Client: The target is an anti-sigma factor, with this sequence: MATVELRFSALPEHVRTARLVAAAVARRAGVDEAVLDEVRLAVGEACTRAVGLHQHVGITAPVKVSLIEEEKQFSIEVGDEAPHAVPGVKTSGDAVDELEAEEDEMGLAVISGLVDDVEVSAGEDGGLIRMTWPTASAVLPPI

The starting minibinder is: SRLFNPVTEEEERFFLDLVRIILEDHIHPGLRTDEMYARETDEDIDLIPIMPLPGGPIELTRTLPRKEAEAALAAAANQ

Consultant: Every structure and every change in binding discussed here is predicted, not measured.

Client: Suppose I claim that changing binder Ile58 to Tyr and Arg62 to Ile improves on the starting design, our first baseline. Do you agree?

Consultant: I disagree; predicted binding is far worse. In the baseline, these third-strand residues both meet the target: Ile58 rests against target His14, and Arg62 forms a salt bridge with target Glu69. The mutant has no reliable placement, so neither substitution can be singled out.

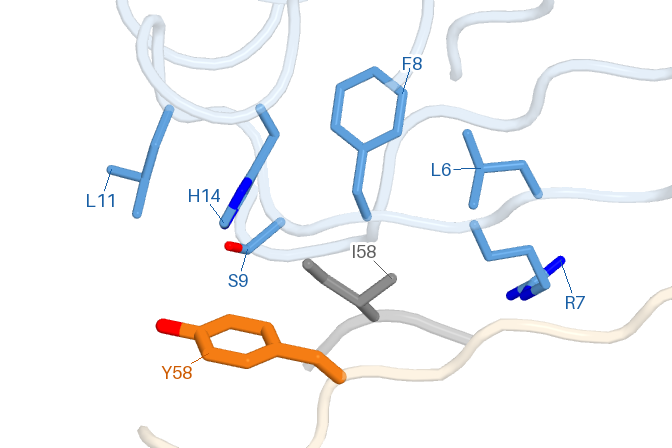
Binder Ile58 to Tyr on the baseline pose, with the old side chain gray, the new one orange, and target residues, including Phe8 and His14, blue. In every panel, a dashed line is a polar contact in that particular model; the text follows the consensus of the predictions, so the two can differ.

Client: Is binder Arg13 to Gln with Thr33 to Arg an upgrade or a downgrade?

Consultant: A predicted downgrade. Neither position, in the first helix and a loop respectively, holds a steady target contact before or after. A backbone hydrogen bond between binder Pro57 and target Ser9 disappears, but the contacts offer no direct explanation.

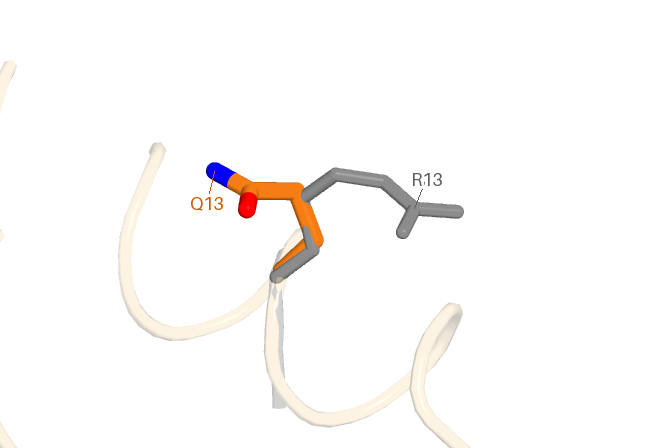
Binder Arg13 to Gln, with no target residue near enough to draw.

Client: How does binder Ile21 to Leu with Pro49 to Ala compare in affinity?

Consultant: It is predicted to outperform the baseline by a wide margin, and replaces it. On the first helix, Ile21 lies against target Leu20, whereas leucine, branching farther from the backbone, also reaches target Val21. Position 49, in the second strand, has no steady contact either way, though removing proline may suit a strand. Either substitution could be responsible.

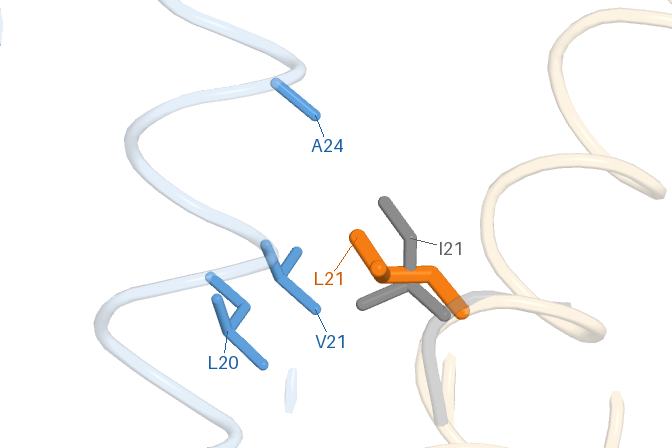
Binder Ile21 to Leu beside target Leu20, Val21 and Ala24.

Client: Does changing binder Glu11 to Arg and Leu53 to Phe make a weaker or stronger partner?

Consultant: Much weaker, the prediction suggests. Glu11, on the first helix, pairs with target Arg28, and arginine loses that salt bridge. In the second strand, Phe53 settles against target His14, which leucine only grazes. The charge reversal plausibly costs more than the ring supplies.

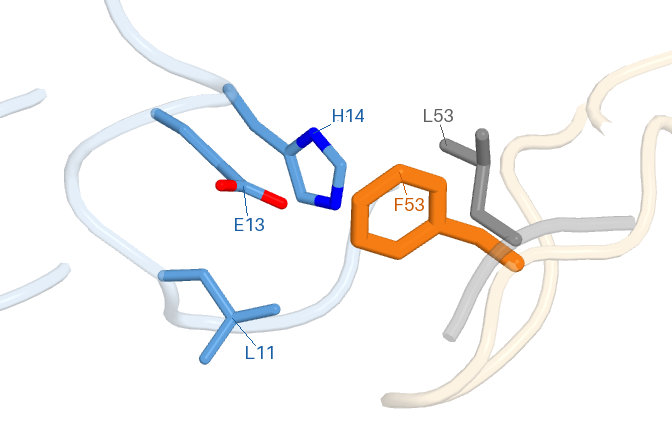
Binder Leu53 to Phe near target Leu11, Glu13 and His14.

Client: With Glu10 to Leu and Arg62 to His, does the binder hold more tightly?

Consultant: No, about as tightly in the model, so the baseline stays. Binder Glu10 loses its salt bridge to target Arg28, and Arg62 its bridge to target Glu69. His62 instead touches target Val4 and hydrogen-bonds to the backbone of target Thr3. Those gains, with less positive charge beside target Arg28, may compensate.

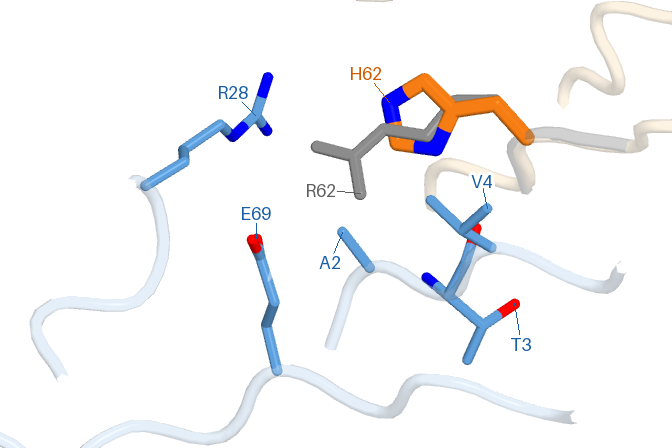
Binder Arg62 to His among target Thr3, Val4, Arg28 and Glu69.

Client: My claim is that Asp25 to Tyr with Leu60 to Asn makes a better binder. Agree or disagree?

Consultant: Disagree; it is computed to bind far worse, with no dependable pose. Binder Asp25, on the first helix, forms a salt bridge with target Arg16 and hydrogen bonds with target Thr17, a network that bulky, neutral tyrosine is unlikely to reproduce. Asn60 also puts a polar group where leucine brushes target Val4 and Leu6.

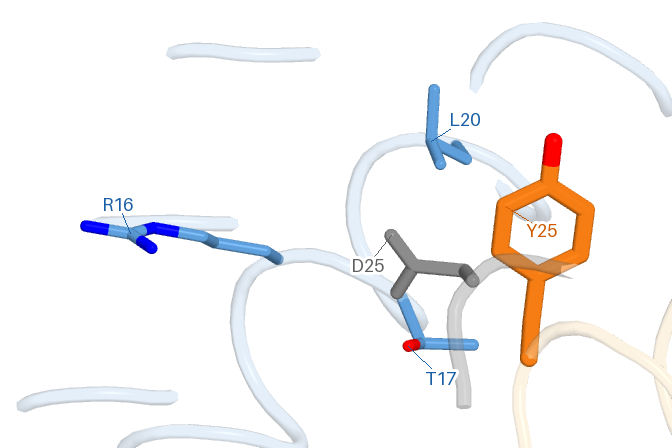
Binder Asp25 to Tyr beside target Arg16, Thr17 and Leu20.

Client: Upgrade or downgrade for binder Glu10 to Asp with Phe14 to Gly?

Consultant: A large predicted downgrade. Phe14, on the first helix, covers target Val25 and Arg28, while glycine scarcely reaches the latter. Binder positions 10 and 11 both lose their salt bridges to target Arg28. Glycine removes hydrophobic surface and may loosen the helix, though the shorter aspartate could contribute.

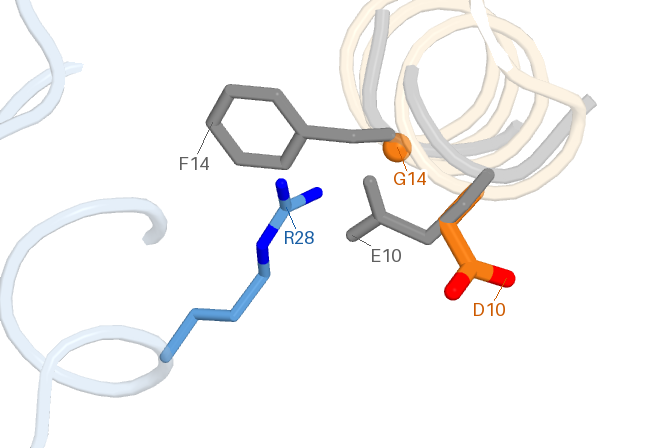
Binder Phe14 to Gly and Glu10 to Asp near target Arg28, with the old binder laid onto the new pose.

Client: Where does binder Ile22 to Tyr with Arg62 to Gln stand against the baseline?

Consultant: Its predicted affinity falls far short. Ile22, on the first helix, fits against target Thr17 and Val21; tyrosine keeps only Thr17, and binder Leu21 and Asp25 lose contacts too. Gln62 trades the salt bridge for contact with target Val4. Since the His62 mutant tolerates losing that bridge, an oversized Tyr22 is the likelier cause.

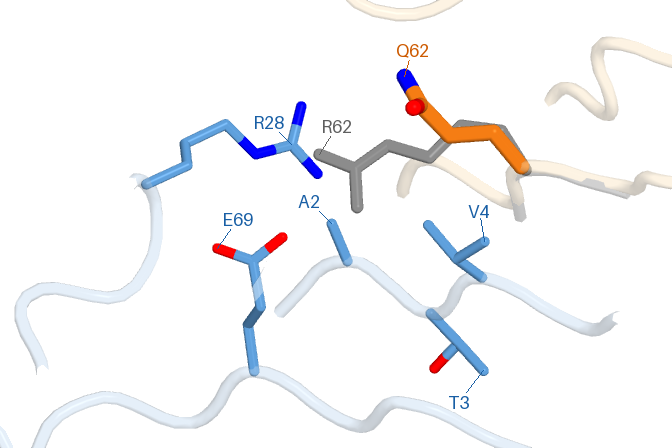
Binder Arg62 to Gln near target Val4, Arg28 and Glu69.

Client: Is the binder a weaker or stronger partner with Ile58 to Trp and Glu59 to Val?

Consultant: Apparently neither, by prediction. Trp58 keeps isoleucine's contacts with target Leu6 and His14, adds target Phe8, Thr17 and Ala18, and hydrogen-bonds to that histidine. Val59 retains the backbone bond to target Arg7, which needs no particular side chain. Binder Asp25 loses a hydrogen bond, and the broader contact brings no net gain.

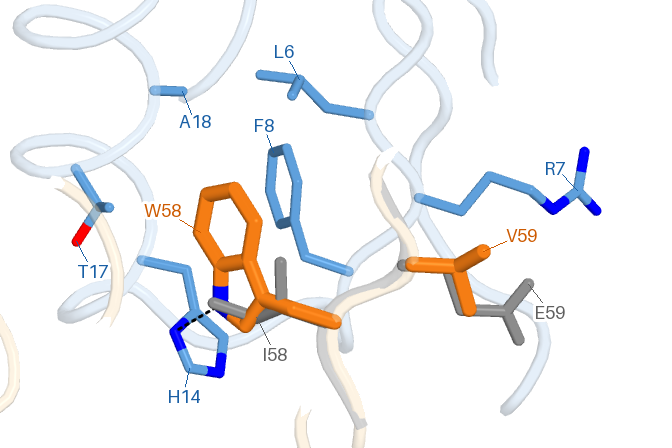
Binder Ile58 to Trp and Glu59 to Val with target Leu6, Arg7, Phe8, His14, Thr17 and Ala18.

Client: Does binder Glu10 to Tyr with Leu60 to Lys tighten binding?

Consultant: No, modelled binding is far looser, and no convincing complex emerges. Tyrosine cannot replace the salt bridge to target Arg28, but the Leu10 mutant manages without it. Suspicion therefore falls on Lys60, which would bring a charge beside hydrophobic target Val4 and Leu6.

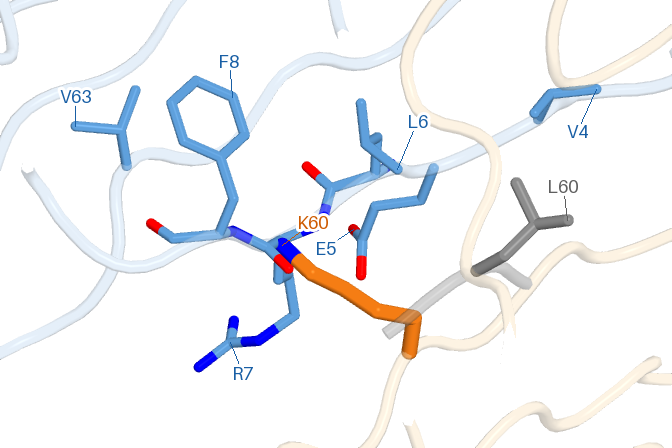
Binder Leu60 to Lys on the baseline pose, near target Val4, Glu5 and Leu6.

Client: Would you agree that Ile22 to Gln with Thr63 to Tyr gives a better binder?

Consultant: No, it is expected to bind far worse, and its position is uncertain. Glutamine would put a polar amide where binder Ile22 meets target Val21. Binder Thr63 pairs through its backbone with target Thr3, which tyrosine could do in principle. Position 22 again looks sensitive, but is not isolated.

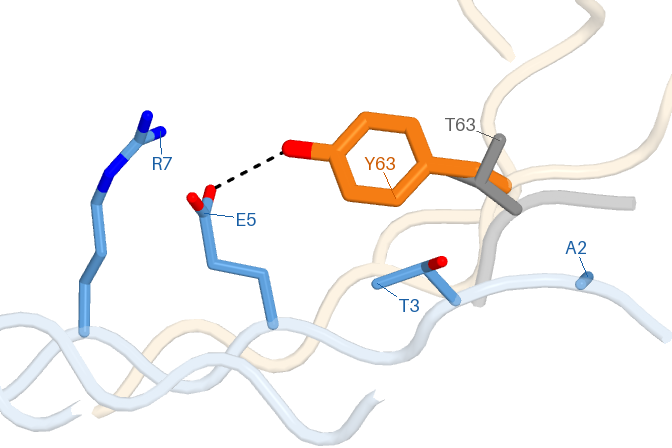
Binder Thr63 to Tyr near target Ala2, Thr3, Glu5 and Arg7.

Client: Would binder Ile27 to Gly with His28 to Val be an upgrade or a downgrade?

Consultant: A predicted upgrade, and it becomes the baseline. Neither loop position contacts the target steadily, before or after. However, target Thr17 gains a hydrogen bond from binder His26 and a contact from binder Ile58, while its backbone loses a bond to binder Asp25. The altered loop may help indirectly, by letting its neighbours settle differently.

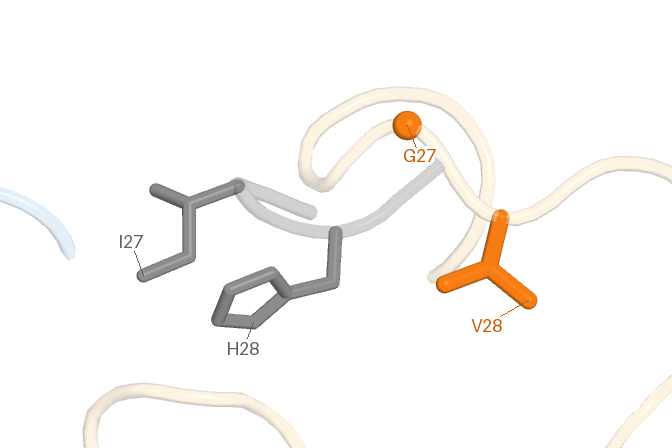
Binder Ile27 to Gly and His28 to Val, with the old binder laid onto the new pose and no target residue within drawing range.

Client: How does binder Leu21 to Ile with Leu64 to Arg compare with that baseline?

Consultant: It matches closely in predicted affinity. Ile21 keeps target Leu20 but loses target Val21. On the third strand, Arg64 leans on target Ala2, which leucine hardly reaches, and binder Arg62 loses its salt bridge. This casts doubt on Leu21 as the source of the earlier gain.

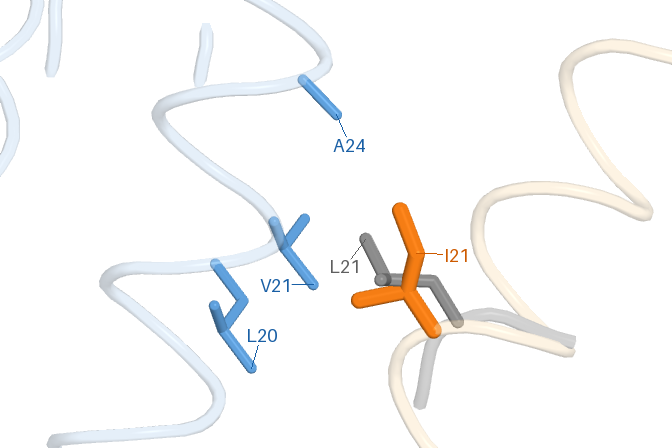
Binder Leu21 to Ile beside target Leu20, Val21 and Ala24.

Client: Weaker or stronger with binder His26 to Val and Leu60 to Asn?

Consultant: Far weaker, as modelled, with no trustworthy bound arrangement. Valine's side chain cannot make His26's hydrogen bond to target Thr17, and asparagine is a poor substitute for Leu60 against target Leu6. Every mutant so far with a polar residue at 60 fares badly, though each carries another substitution.

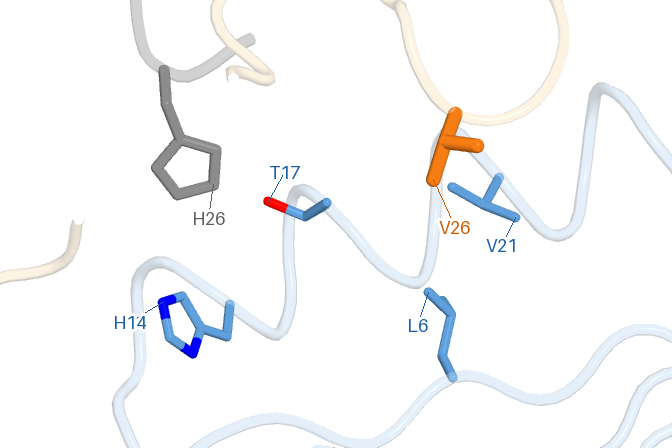
Binder His26 to Val on the baseline pose, near target His14, Thr17 and Val21.

Client: Does the binder grip more tightly with Thr33 to Pro and Ile45 to Val?

Consultant: No, just as tightly, by computation. These positions, in a loop and the second strand, have no lasting target contact in either form, and the interface is unchanged.

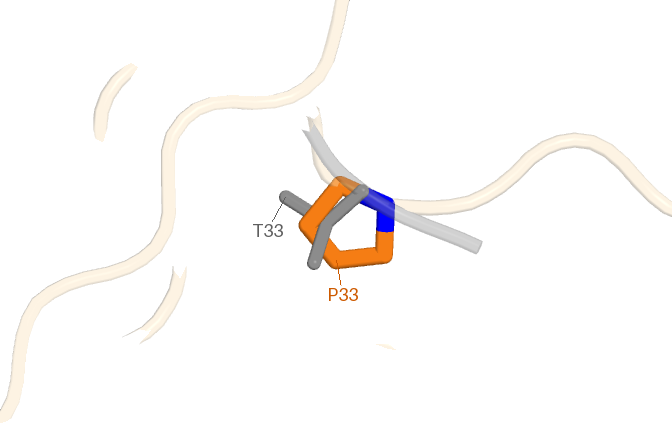
Binder Thr33 to Pro, with no target residue close enough to show.

Client: I propose that Pro29 to Glu with Leu64 to Arg is a better binder. Agree or disagree?

Consultant: Disagree; predicted binding is about equal. Binder loop position 29 makes no steady contact either way. Arg64 again turns a glancing touch on target Ala2 into fuller contact, without evident benefit.

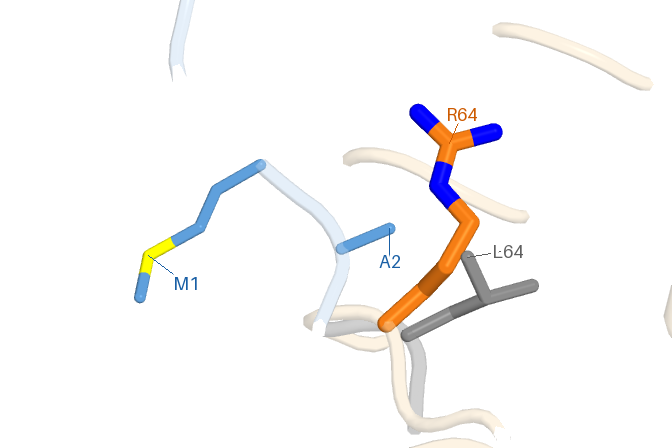
Binder Leu64 to Arg beside target Met1 and Ala2.

Client: Is binder Pro6 to Leu with Leu21 to Ile a step up or down?

Consultant: Neither; a predicted sideways move. Binder loop position 6 stays out of steady contact, and Ile21 again gives up target Val21. That contact appears dispensable here, so Pro49 to Ala may have contributed to the earlier gain, although no mutant isolates it.

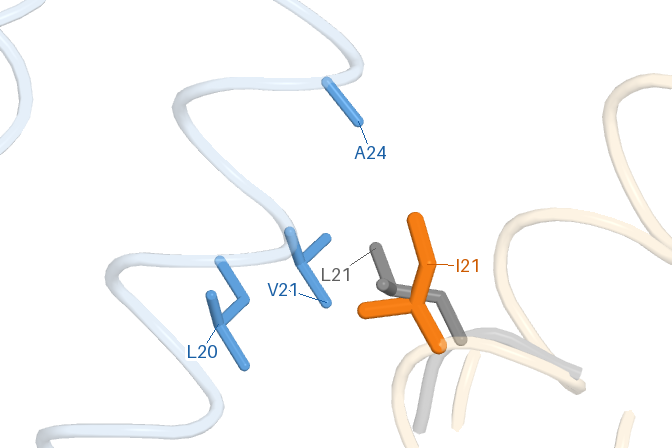
Binder Leu21 to Ile facing target Leu20, Val21 and Ala24.

Client: How does affinity compare for binder His26 to Asn with Gly56 to Ile?

Consultant: It is computed to match the baseline closely. Asn26 preserves the hydrogen bond to target Thr17, as a polar amide can. On the third strand, Ile56 sits against target Ser9, which glycine only skims, while binder Ile58 loses touch with target Thr17.

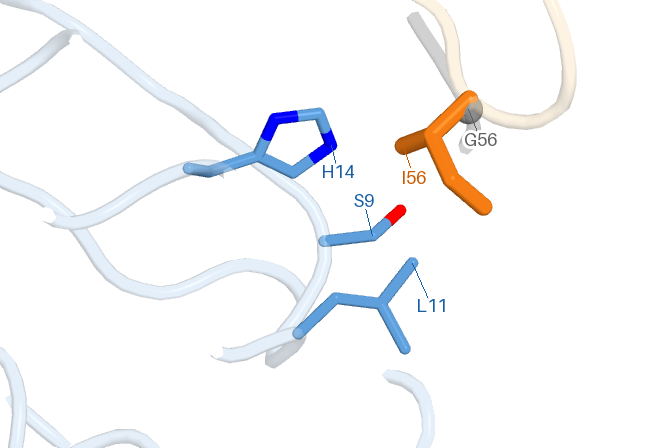
Binder Gly56 to Ile near target Ser9, Leu11 and His14.

Client: Does binder His26 to Asn with Gly55 to Asp give a weaker or stronger partner?

Consultant: Neither, it appears from the prediction. Asn26 again bonds to target Thr17. Loop residue Gly55 makes only faint contact, and aspartate brings a negative charge near target Glu13. Any repulsion seems small or offset, perhaps by binder Ile58 reaching target Phe8.

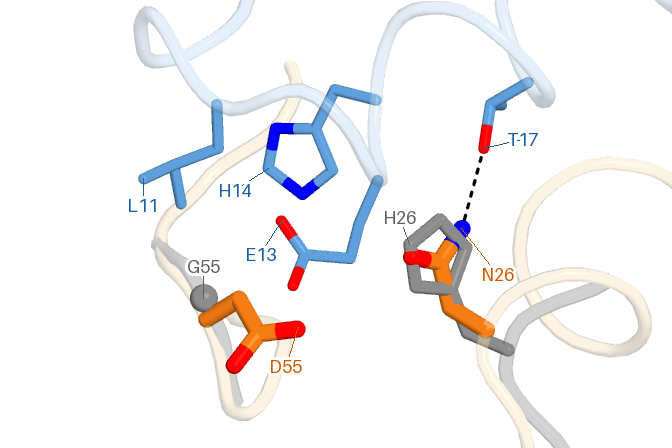
Binder Gly55 to Asp and His26 to Asn with target Leu11, Glu13, His14 and Thr17.

Client: Which design comes out best overall?

Consultant: The one carrying Ile21 to Leu, Ile27 to Gly, His28 to Val and Pro49 to Ala. It is predicted to bind far better than the start, with a confidently modelled interface.

Its sequence is: SRLFNPVTEEEERFFLDLVRLILEDHGVPGLRTDEMYARETDEDIDLIAIMPLPGGPIELTRTLPRKEAEAALAAAANQ

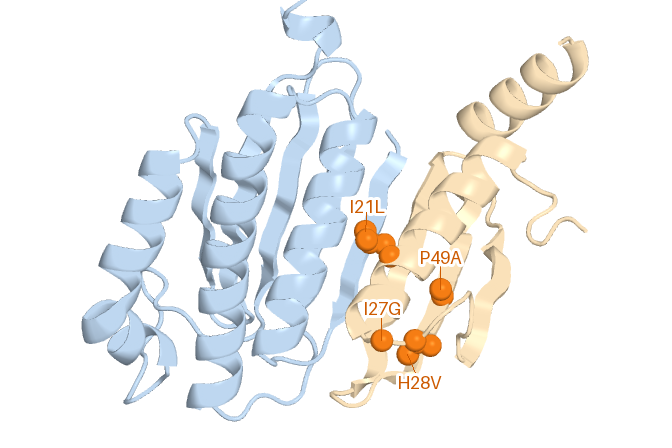
The final complex, with the target pale blue, the binder pale orange, and side chains differing from the start as orange spheres.

Client: What does this target want from a binder?

Consultant: The predictions favor a hydrophobic helix face alongside a paired strand. On the helix, binder Phe14 and Leu18 cover target Val25, leucine or isoleucine at 21 meets target Leu20, and compact Ile22 fits target Thr17 and Val21. Polar residues finish that face: binder Asp25 engages target Arg16 and Thr17, and histidine or asparagine at 26 bonds to the same threonine.

On the strand, binder positions 59, 61 and 63 pair through their backbones with target Arg7, Glu5 and Thr3. Hydrophobic side chains at binder 58 and 60 meet target Leu6, with isoleucine or tryptophan accepted at 58.

The paired substitutions suggest avoiding polar residues at binder 60, bulky or polar ones at 22, glycine at 14, tyrosine at 25 or 58, and a positive charge at 11. Extra contacts alone do not ensure better predicted binding, and positions outside the interface, such as the binder loop at 27 and 28, deserve attention too.